Target, allene oxide cyclase from an Actinomycetes bacterium (possibly a single domain): MRKTLLAVTAGLGLGLIGGSATLGSTELTKPGTIRLTTRGLAEQFVDRAGPGRGAGDMIVIRELLYNKAITRKAIGHAELVCTYTGEFSRQCNGTFSLPRGKIVVAGALVYRQFYVLAVVGGTGLYDNVRGSLTVTLLERSPRRDLVFFRLIV

Starting design, a 91-residue minibinder: SAKEILEEIQEDALEIAKETKNPKLAMEYAKSMSIIEFLLEFGGKPPDNVDDFIKNYDEEIDESNEEARKVFELMLKSFDELEEKIKELLK

Here is the predicted structure of the unmutated complex.
Amino acid sequence: MRKTLLAVTAGLGLGLIGGSATLGSTELTKPGTIRLTTRGLAEQFVDRAGPGRGAGDMIVIRELLYNKAITRKAIGHAELVCTYTGEFSRQCNGTFSLPRGKIVVAGALVYRQFYVLAVVGGTGLYDNVRGSLTVTLLERSPRRDLVFFRLIV
Amino acid sequence: SAKEILEEIQEDALEIAKETKNPKLAMEYAKSMSIIEFLLEFGGKPPDNVDDFIKNYDEEIDESNEEARKVFELMLKSFDELEEKIKELLK
Repeated sequence: MRKTLLAVTAGLGLGLIGGSATLGSTELTKPGTIRLTTRGLAEQFVDRAGPGRGAGDMIVIRELLYNKAITRKAIGHAELVCTYTGEFSRQCNGTFSLPRGKIVVAGALVYRQFYVLAVVGGTGLYDNVRGSLTVTLLERSPRRDLVFFRLIV
Repeated sequence: SAKEILEEIQEDALEIAKETKNPKLAMEYAKSMSIIEFLLEFGGKPPDNVDDFIKNYDEEIDESNEEARKVFELMLKSFDELEEKIKELLK
């Protein structure tokens, strides 16, 4: 199962495989970006700390993902789980599932229109990715957000 | 260039306006994406909202960074232009 070894010896791949192998070892100097919009599917509040939103409560969020311009067809989905650390603050972990792989995010947030989470890893195309996710509210009902990834490998 | 980025954002916002018939959504997309691109280029703290970004930039503008000031003014102009284009589109 050593396809790269065989491809290196094949004449077809000399330019492309050589370039790919060279580019595979070449680090990008500018982060890649992904622009998505979302539509809320579900929010499930799990009350563990009494009435109202307080420390120890949890929320489970599910969203559909769309390209940067809203289209008719979703291209993926996201799931986030947050534990409240106060009435207006929470610690979140989430995964964005896209056609070529997954992007994993984490961080604390305080309620405001613009907030940032760390990109802590990924799978598939996004293996070993790092960077940031910026999220901002576009529309409350139906729930829509702008999601902007700035990624580095 | 800044102008090319803002034009691309306008095109995406017009598509959103056309597909959703929602001018508020389209304008919020354009403003939010423009602010994100501005912060990527010139730095700064994420704002609490769009209006606070504009207010805070006026109060904390670095006079020595003429390029950032010019891009900020171009961005504001693009919002006014886009609002008129959306009105024409949805008329």

The site lay across the target's β-strands, where hydrophobic Phe114, Leu138, Leu146 and Phe148 sat among polar Arg35, Thr134 and Thr136. Loops carrying Lys68, Ala69 and Gln113 bordered it. The binder laid helix 2 against the strands, flanked by helix 1 and by the loop leading into helix 3.

All structures and binding outcomes here were computed, not measured. Each trial mutated the template, the best binder so far, and was compared with it.

## Trial 1: Positions 16, 28, 37 and 50

Ile16→Leu, Glu28→Asp, Glu37→Asp and Val50→Trp together ranked far worse. In the template, Ile16 touched target Ala69, Glu28 hydrogen-bonded to target Gln113, Glu37 formed a salt bridge with target Arg35, and Val50 met target Phe114. Shorter acids may have fallen short of their partners, or tryptophan may have been too bulky. The variant could not be placed reliably, and the cause remained open.

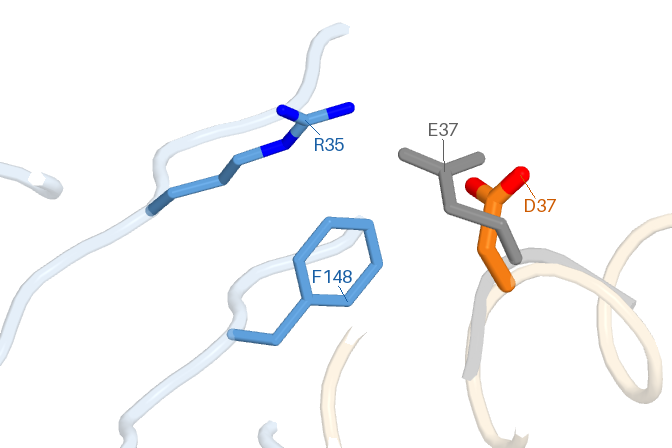
Glu37→Asp overlaid on the template's pose near target Arg35 and Phe148, with the old side chain gray, the new one orange and target residues blue. Only one of the repeated predictions is pictured each time, with dashes for its possible hydrogen bonds; the text counts only contacts that most of the models share.

## Trial 2: Positions 29 and 37

The calculation strongly disfavored Tyr29→Glu with Glu37→Asp, and gave no dependable binding geometry. Tyr29, in helix 2, had covered target Thr37, Leu138 and Leu146. Putting a charge against those leucines was plausibly costly, although Asp37 may also have disturbed the salt bridge to target Arg35.

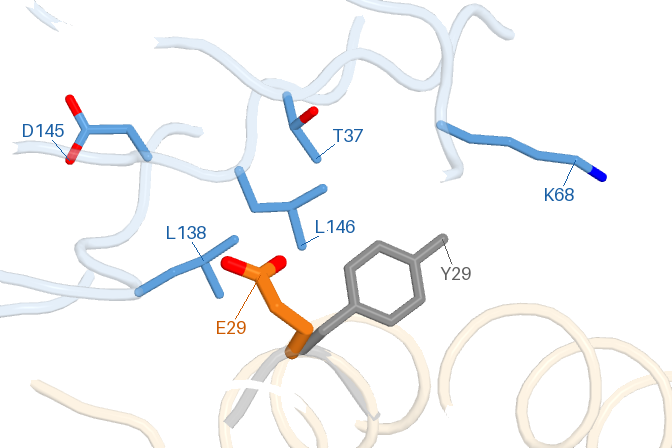
Tyr29→Glu overlaid on the template's pose near target Thr37, Leu138 and Leu146.

## Trial 3: Position 48

Asp48→Glu ranked about the same, and the template was kept. The longer loop residue lost its salt bridge and contact with target Arg112 but retained a backbone-to-backbone hydrogen bond with target Gln113. The salt bridge apparently contributed little, as is common when water competes for both charges.

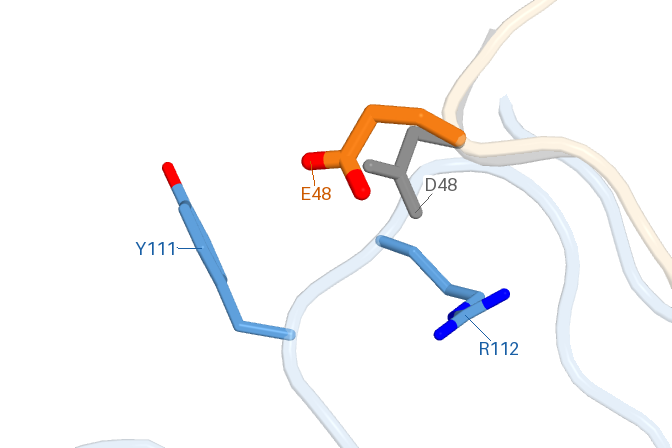
Asp48→Glu near target Tyr111 and Arg112, with the old binder overlaid on the new pose.

## Trial 4: Positions 47 and 49

With Pro47→Tyr and Asn49→Tyr, the design was predicted to bind worse. The loop tyrosines still met target Phe114 and Gln113, respectively. However, binder Glu28 lost its hydrogen bond to Gln113, and binder Ser32 and Ile35 lost contact with Phe114. The larger rings may have displaced helix 2 without adding new partners.

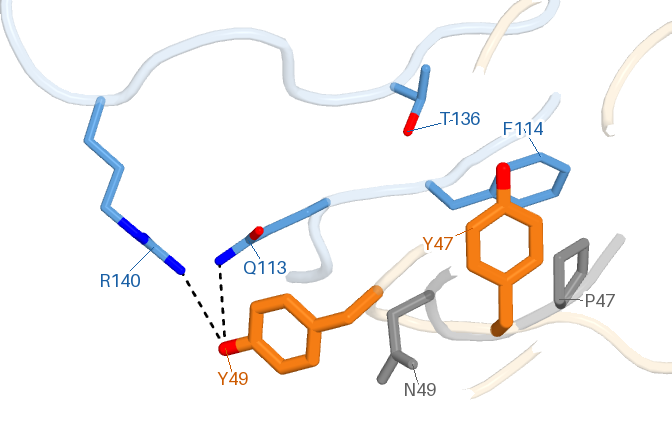
Pro47→Tyr and Asn49→Tyr near target Gln113 and Phe114.

## Trial 5: Positions 28 and 29

Glu28→Phe with Tyr29→His was computed to be highly unfavorable, and the binder's placement was uncertain. Phenylalanine could not donate or accept the hydrogen bond to target Gln113, while histidine offered a smaller, more polar ring to target Leu138 and Leu146. As in trial 2, losing Tyr29 was a plausible cause, though not an isolated one.

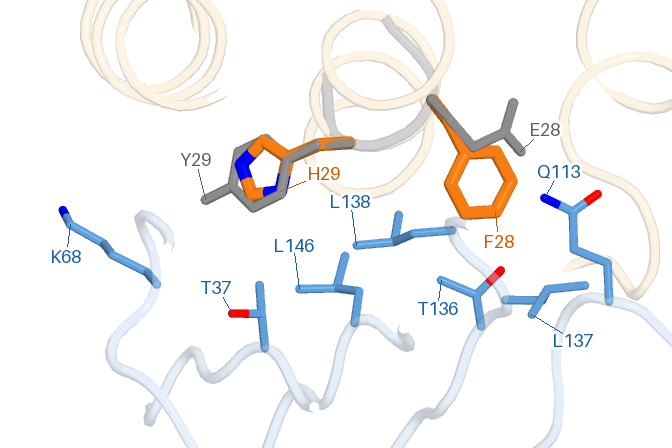
Glu28→Phe and Tyr29→His overlaid on the template's pose near target Gln113, Leu138 and Leu146.

## Trial 6: Position 37

Glu37→Leu was predicted to bind better and became the template. This helix 2 position traded its salt bridge with target Arg35 for hydrophobic contact with target Phe148, and binder Glu15 gained contact with target Ala69. Covering the aromatic ring was apparently worth more than the ion pair.

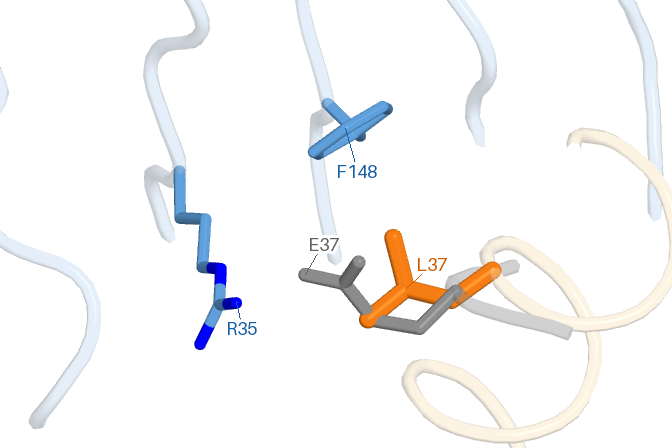
Glu37→Leu near target Arg35 and Phe148.

## Trial 7: Positions 19, 25, 36 and 47

The combination of Glu19→Trp, Leu25→Glu, Ile36→Tyr and Pro47→Ser ranked far worse, with no trustworthy model of the complex. Glu19 had touched target Thr71, Leu25 had met target Leu138 and Arg144, and Pro47 had rested on target Phe114. Ile36 had sat among target Phe114, Thr134, Leu146 and Phe148. Crowding at 36 or added polarity at 25 and 47 could have been responsible, but the effects could not be separated.

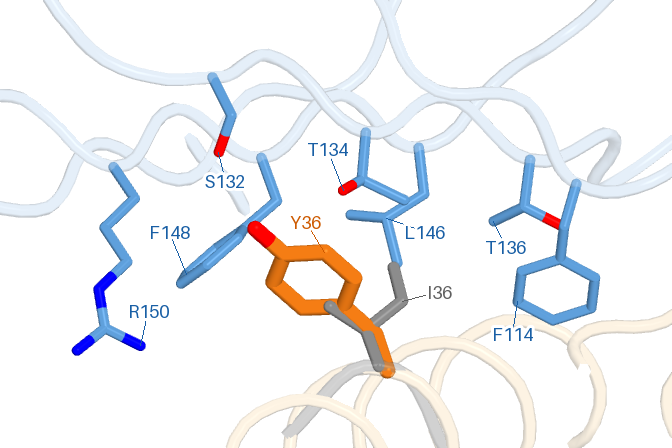
Ile36→Tyr overlaid on the template's pose near target Phe114, Thr134, Leu146 and Phe148.

## Trial 8: Positions 28 and 36

Glu28→Gln with Ile36→Met was expected to reduce affinity sharply. Gln28 lost the hydrogen bond to target Gln113 and only grazed target Leu138. Met36 reached target Thr136 but left target Leu146. The binder shifted, and although its Leu39 and Pro46 gained target Phe114, its Glu15 and Ile16 left target Ala69 and its Leu25 left target Arg144.

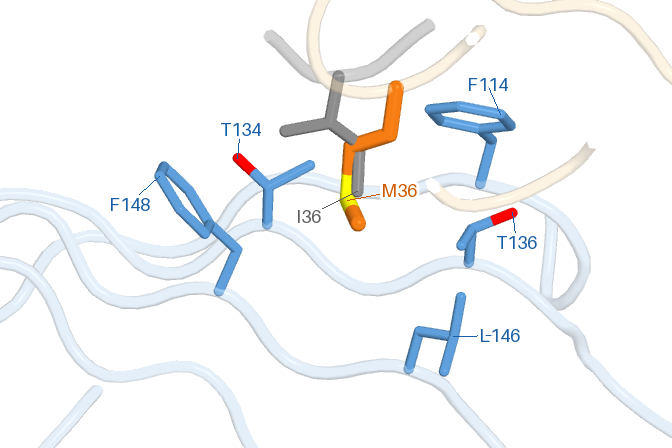
Ile36→Met near target Phe114, Thr136, Leu146 and Phe148.

## Trial 9: Positions 28 and 37

Glu28→Gln with Leu37→Tyr left predicted binding essentially unchanged, so neither was kept. Gln28 touched target Leu138 without bonding to target Gln113. Tyr37 lost target Phe148 and found no lasting partner, while binder Pro46 gained target Phe114. Since Gln28 was tolerated here, Met36 became the likelier cause of the drop in trial 8, perhaps because branched isoleucine fitted that spot more snugly.

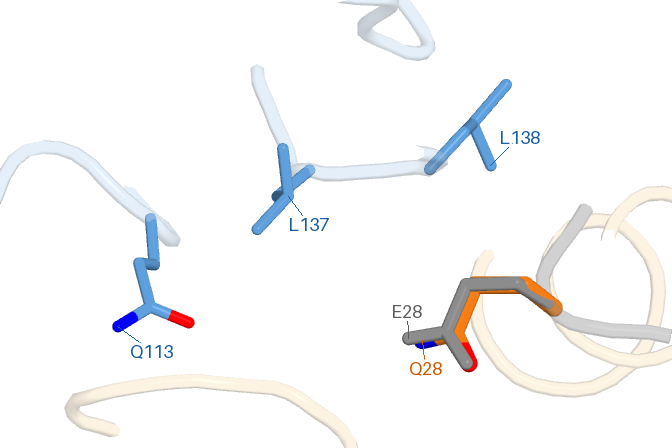
Glu28→Gln near target Gln113, Leu137 and Leu138.

## Trial 10: Positions 15 and 28

Glu15→Leu with Glu28→Gln was favored by the calculation, and both were carried forward. In helix 1, Leu15 kept target Ala69 but lost target Thr71. Gln28 again lay against target Leu138 without the hydrogen bond. The binder moved, bringing its Pro46 to target Phe114 and its Val50 to target Thr136, while its Ile35 left Phe114. A neutral amide may suit a leucine neighbor better than a carboxylate does, but either mutation could have contributed.

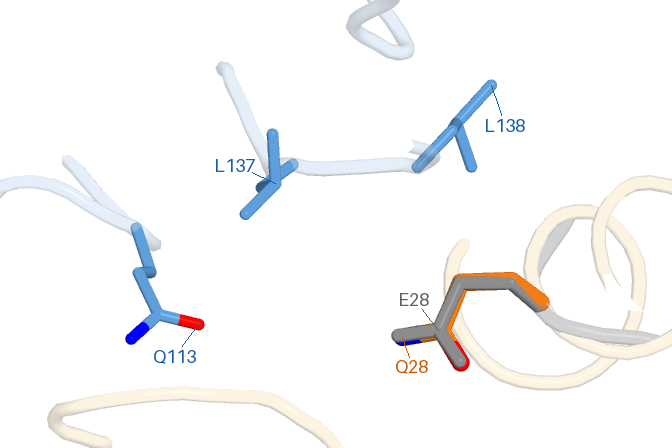
Glu28→Gln beside target Gln113, Leu137 and Leu138.

## Trial 11: Position 28

Gln28→Arg ranked worse. Arginine kept target Leu138 and added a hydrogen bond to the backbone of target Leu137. Elsewhere, binder Asn22 lost its hydrogen bond to target Glu139, and binder Val50 lost target Phe114. Accommodating the long, charged side chain seemingly cost more than its new bond returned.

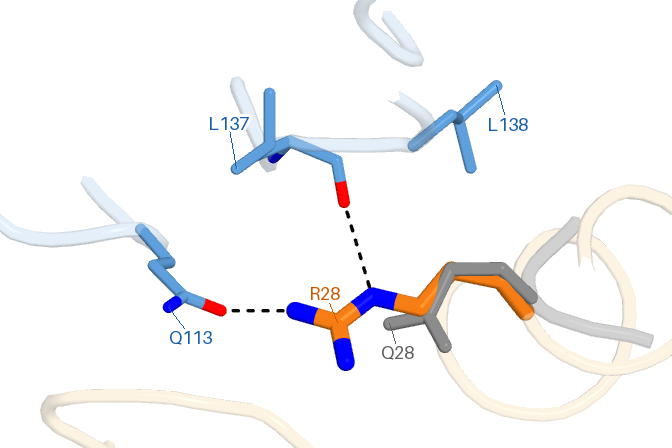
Gln28→Arg near target Leu137 and Leu138.

## Trial 12: Positions 15, 33, 40 and 59

Leu15→Glu, Met33→Leu, Leu40→Gln and Glu59→Lys were together expected to enhance affinity, and formed the new template. The restored Glu15 only brushed target Lys68, Ala69 and Arg72. Leu33 kept methionine's partners, target Arg35, Leu146 and Phe148. Gln40 retained Phe148 but lost target Arg150, and position 59, in helix 3, stayed clear of the target.

As the binder resettled, its Ser32 gained a hydrogen bond to target Thr136, and its Ile36 moved from target Phe114 to Thr136. This seating may explain the gain, though no single mutation could be credited.

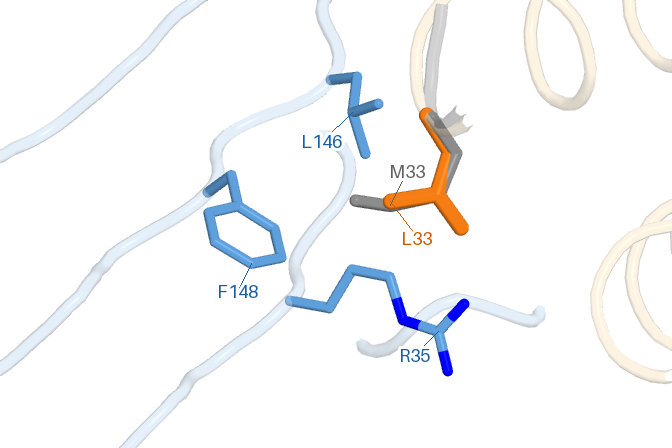
Met33→Leu near target Arg35, Leu146 and Phe148, with the old binder overlaid on the new pose.

## Trial 13: Positions 12 and 67

Asp12→Met with Glu67→Gln was computed to be roughly neutral and was not retained. Asp12, in helix 1, had formed salt bridges with target Arg35 and Lys68, whereas methionine simply lay against Arg35. Position 67, in helix 4, remained outside the interface. The binder shifted, and a new salt bridge from its Glu19 to target Arg72 may have offset the loss.

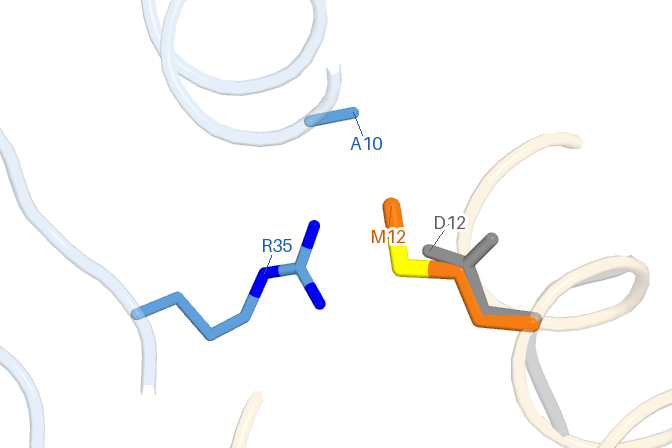
Asp12→Met near target Ala10 and Arg35, with the old binder overlaid on the new pose.

## Trial 14: Positions 5, 23, 28 and 41

The calculation disfavored Ile5→Ala, Pro23→Ala, Gln28→Met and Glu41→Lys as a set. Ala5 gained contact with target Ile17, Met28 kept target Leu138, and positions 23 and 41 still had no persistent partners. These contacts did not explain the decline. More suggestively, binder Ser32 lost its hydrogen bond to target Thr136, and binder Ile36 returned from Thr136 to target Phe114.

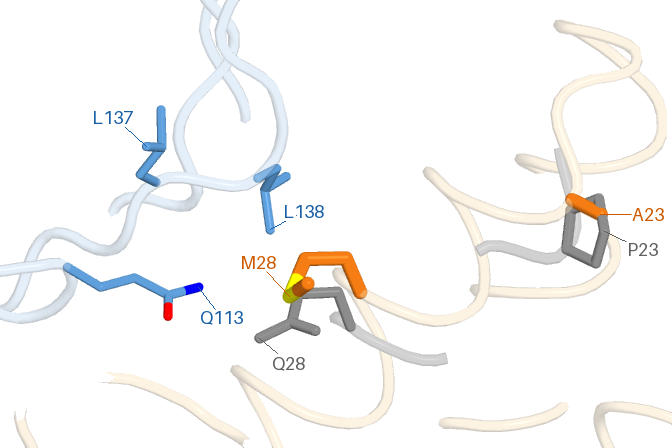
Gln28→Met and Pro23→Ala, shown with target Gln113, Leu137 and Leu138.

## Trial 15: Position 50

Val50→Ala was predicted to bind worse. The smaller side chain in helix 3 kept target Phe114 but no longer reached target Thr136. Binder Ser32 and Ile36 lost the same interactions with Thr136 as in trial 14, and binder Leu39 left Phe114. Valine's bulk probably helped hold helix 2 in position.

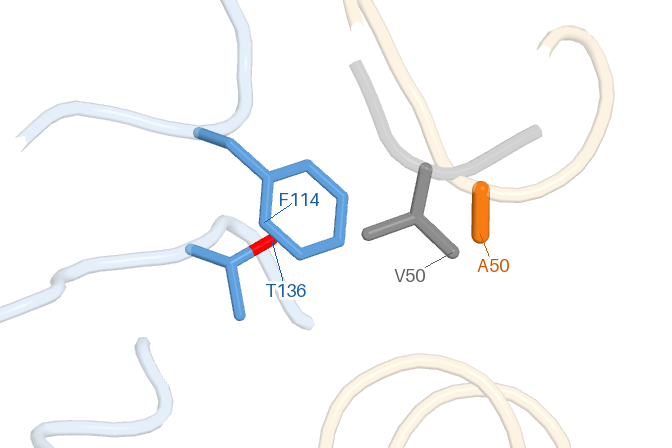
Val50→Ala near target Phe114 and Thr136.

## The final design

The template from trial 12 was the best overall. It carried Glu28→Gln, Met33→Leu, Glu37→Leu, Leu40→Gln and Glu59→Lys, ranked far better than the starting design, and had a confidently predicted interface.

Final sequence: SAKEILEEIQEDALEIAKETKNPKLAMQYAKSLSIILFLQEFGGKPPDNVDDFIKNYDKEIDESNEEARKVFELMLKSFDELEEKIKELLK

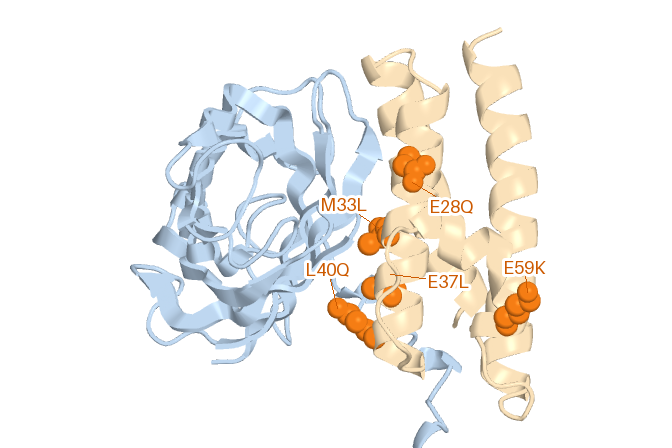
The final complex, with the target pale blue, the binder pale orange and side chains that differ from the start as orange spheres.

## What this target wants

The predictions favored a largely hydrophobic helix 2 face. Binder Leu25 and Tyr29 covered target Leu138, while binder Leu33 and Ile36 covered target Leu146 and Phe148. Leucine at 37, also against Phe148, was the one improvement traced to a single mutation. Valine at binder position 50, spanning target Phe114 and Thr136, was preferred to alanine.

Among polar residues, the favored design had neutral Gln28 beside target Leu138 and Ser32 hydrogen-bonded to target Thr136. Individual salt bridges at binder positions 12, 37 and 48 appeared dispensable.

The calculations argued against arginine at 28 and shrinking Val50. Less certainly, since these mutations came in groups, they disfavored replacing Tyr29 or Ile36, putting a charge at 25, and placing tyrosines at loop positions 47 and 49.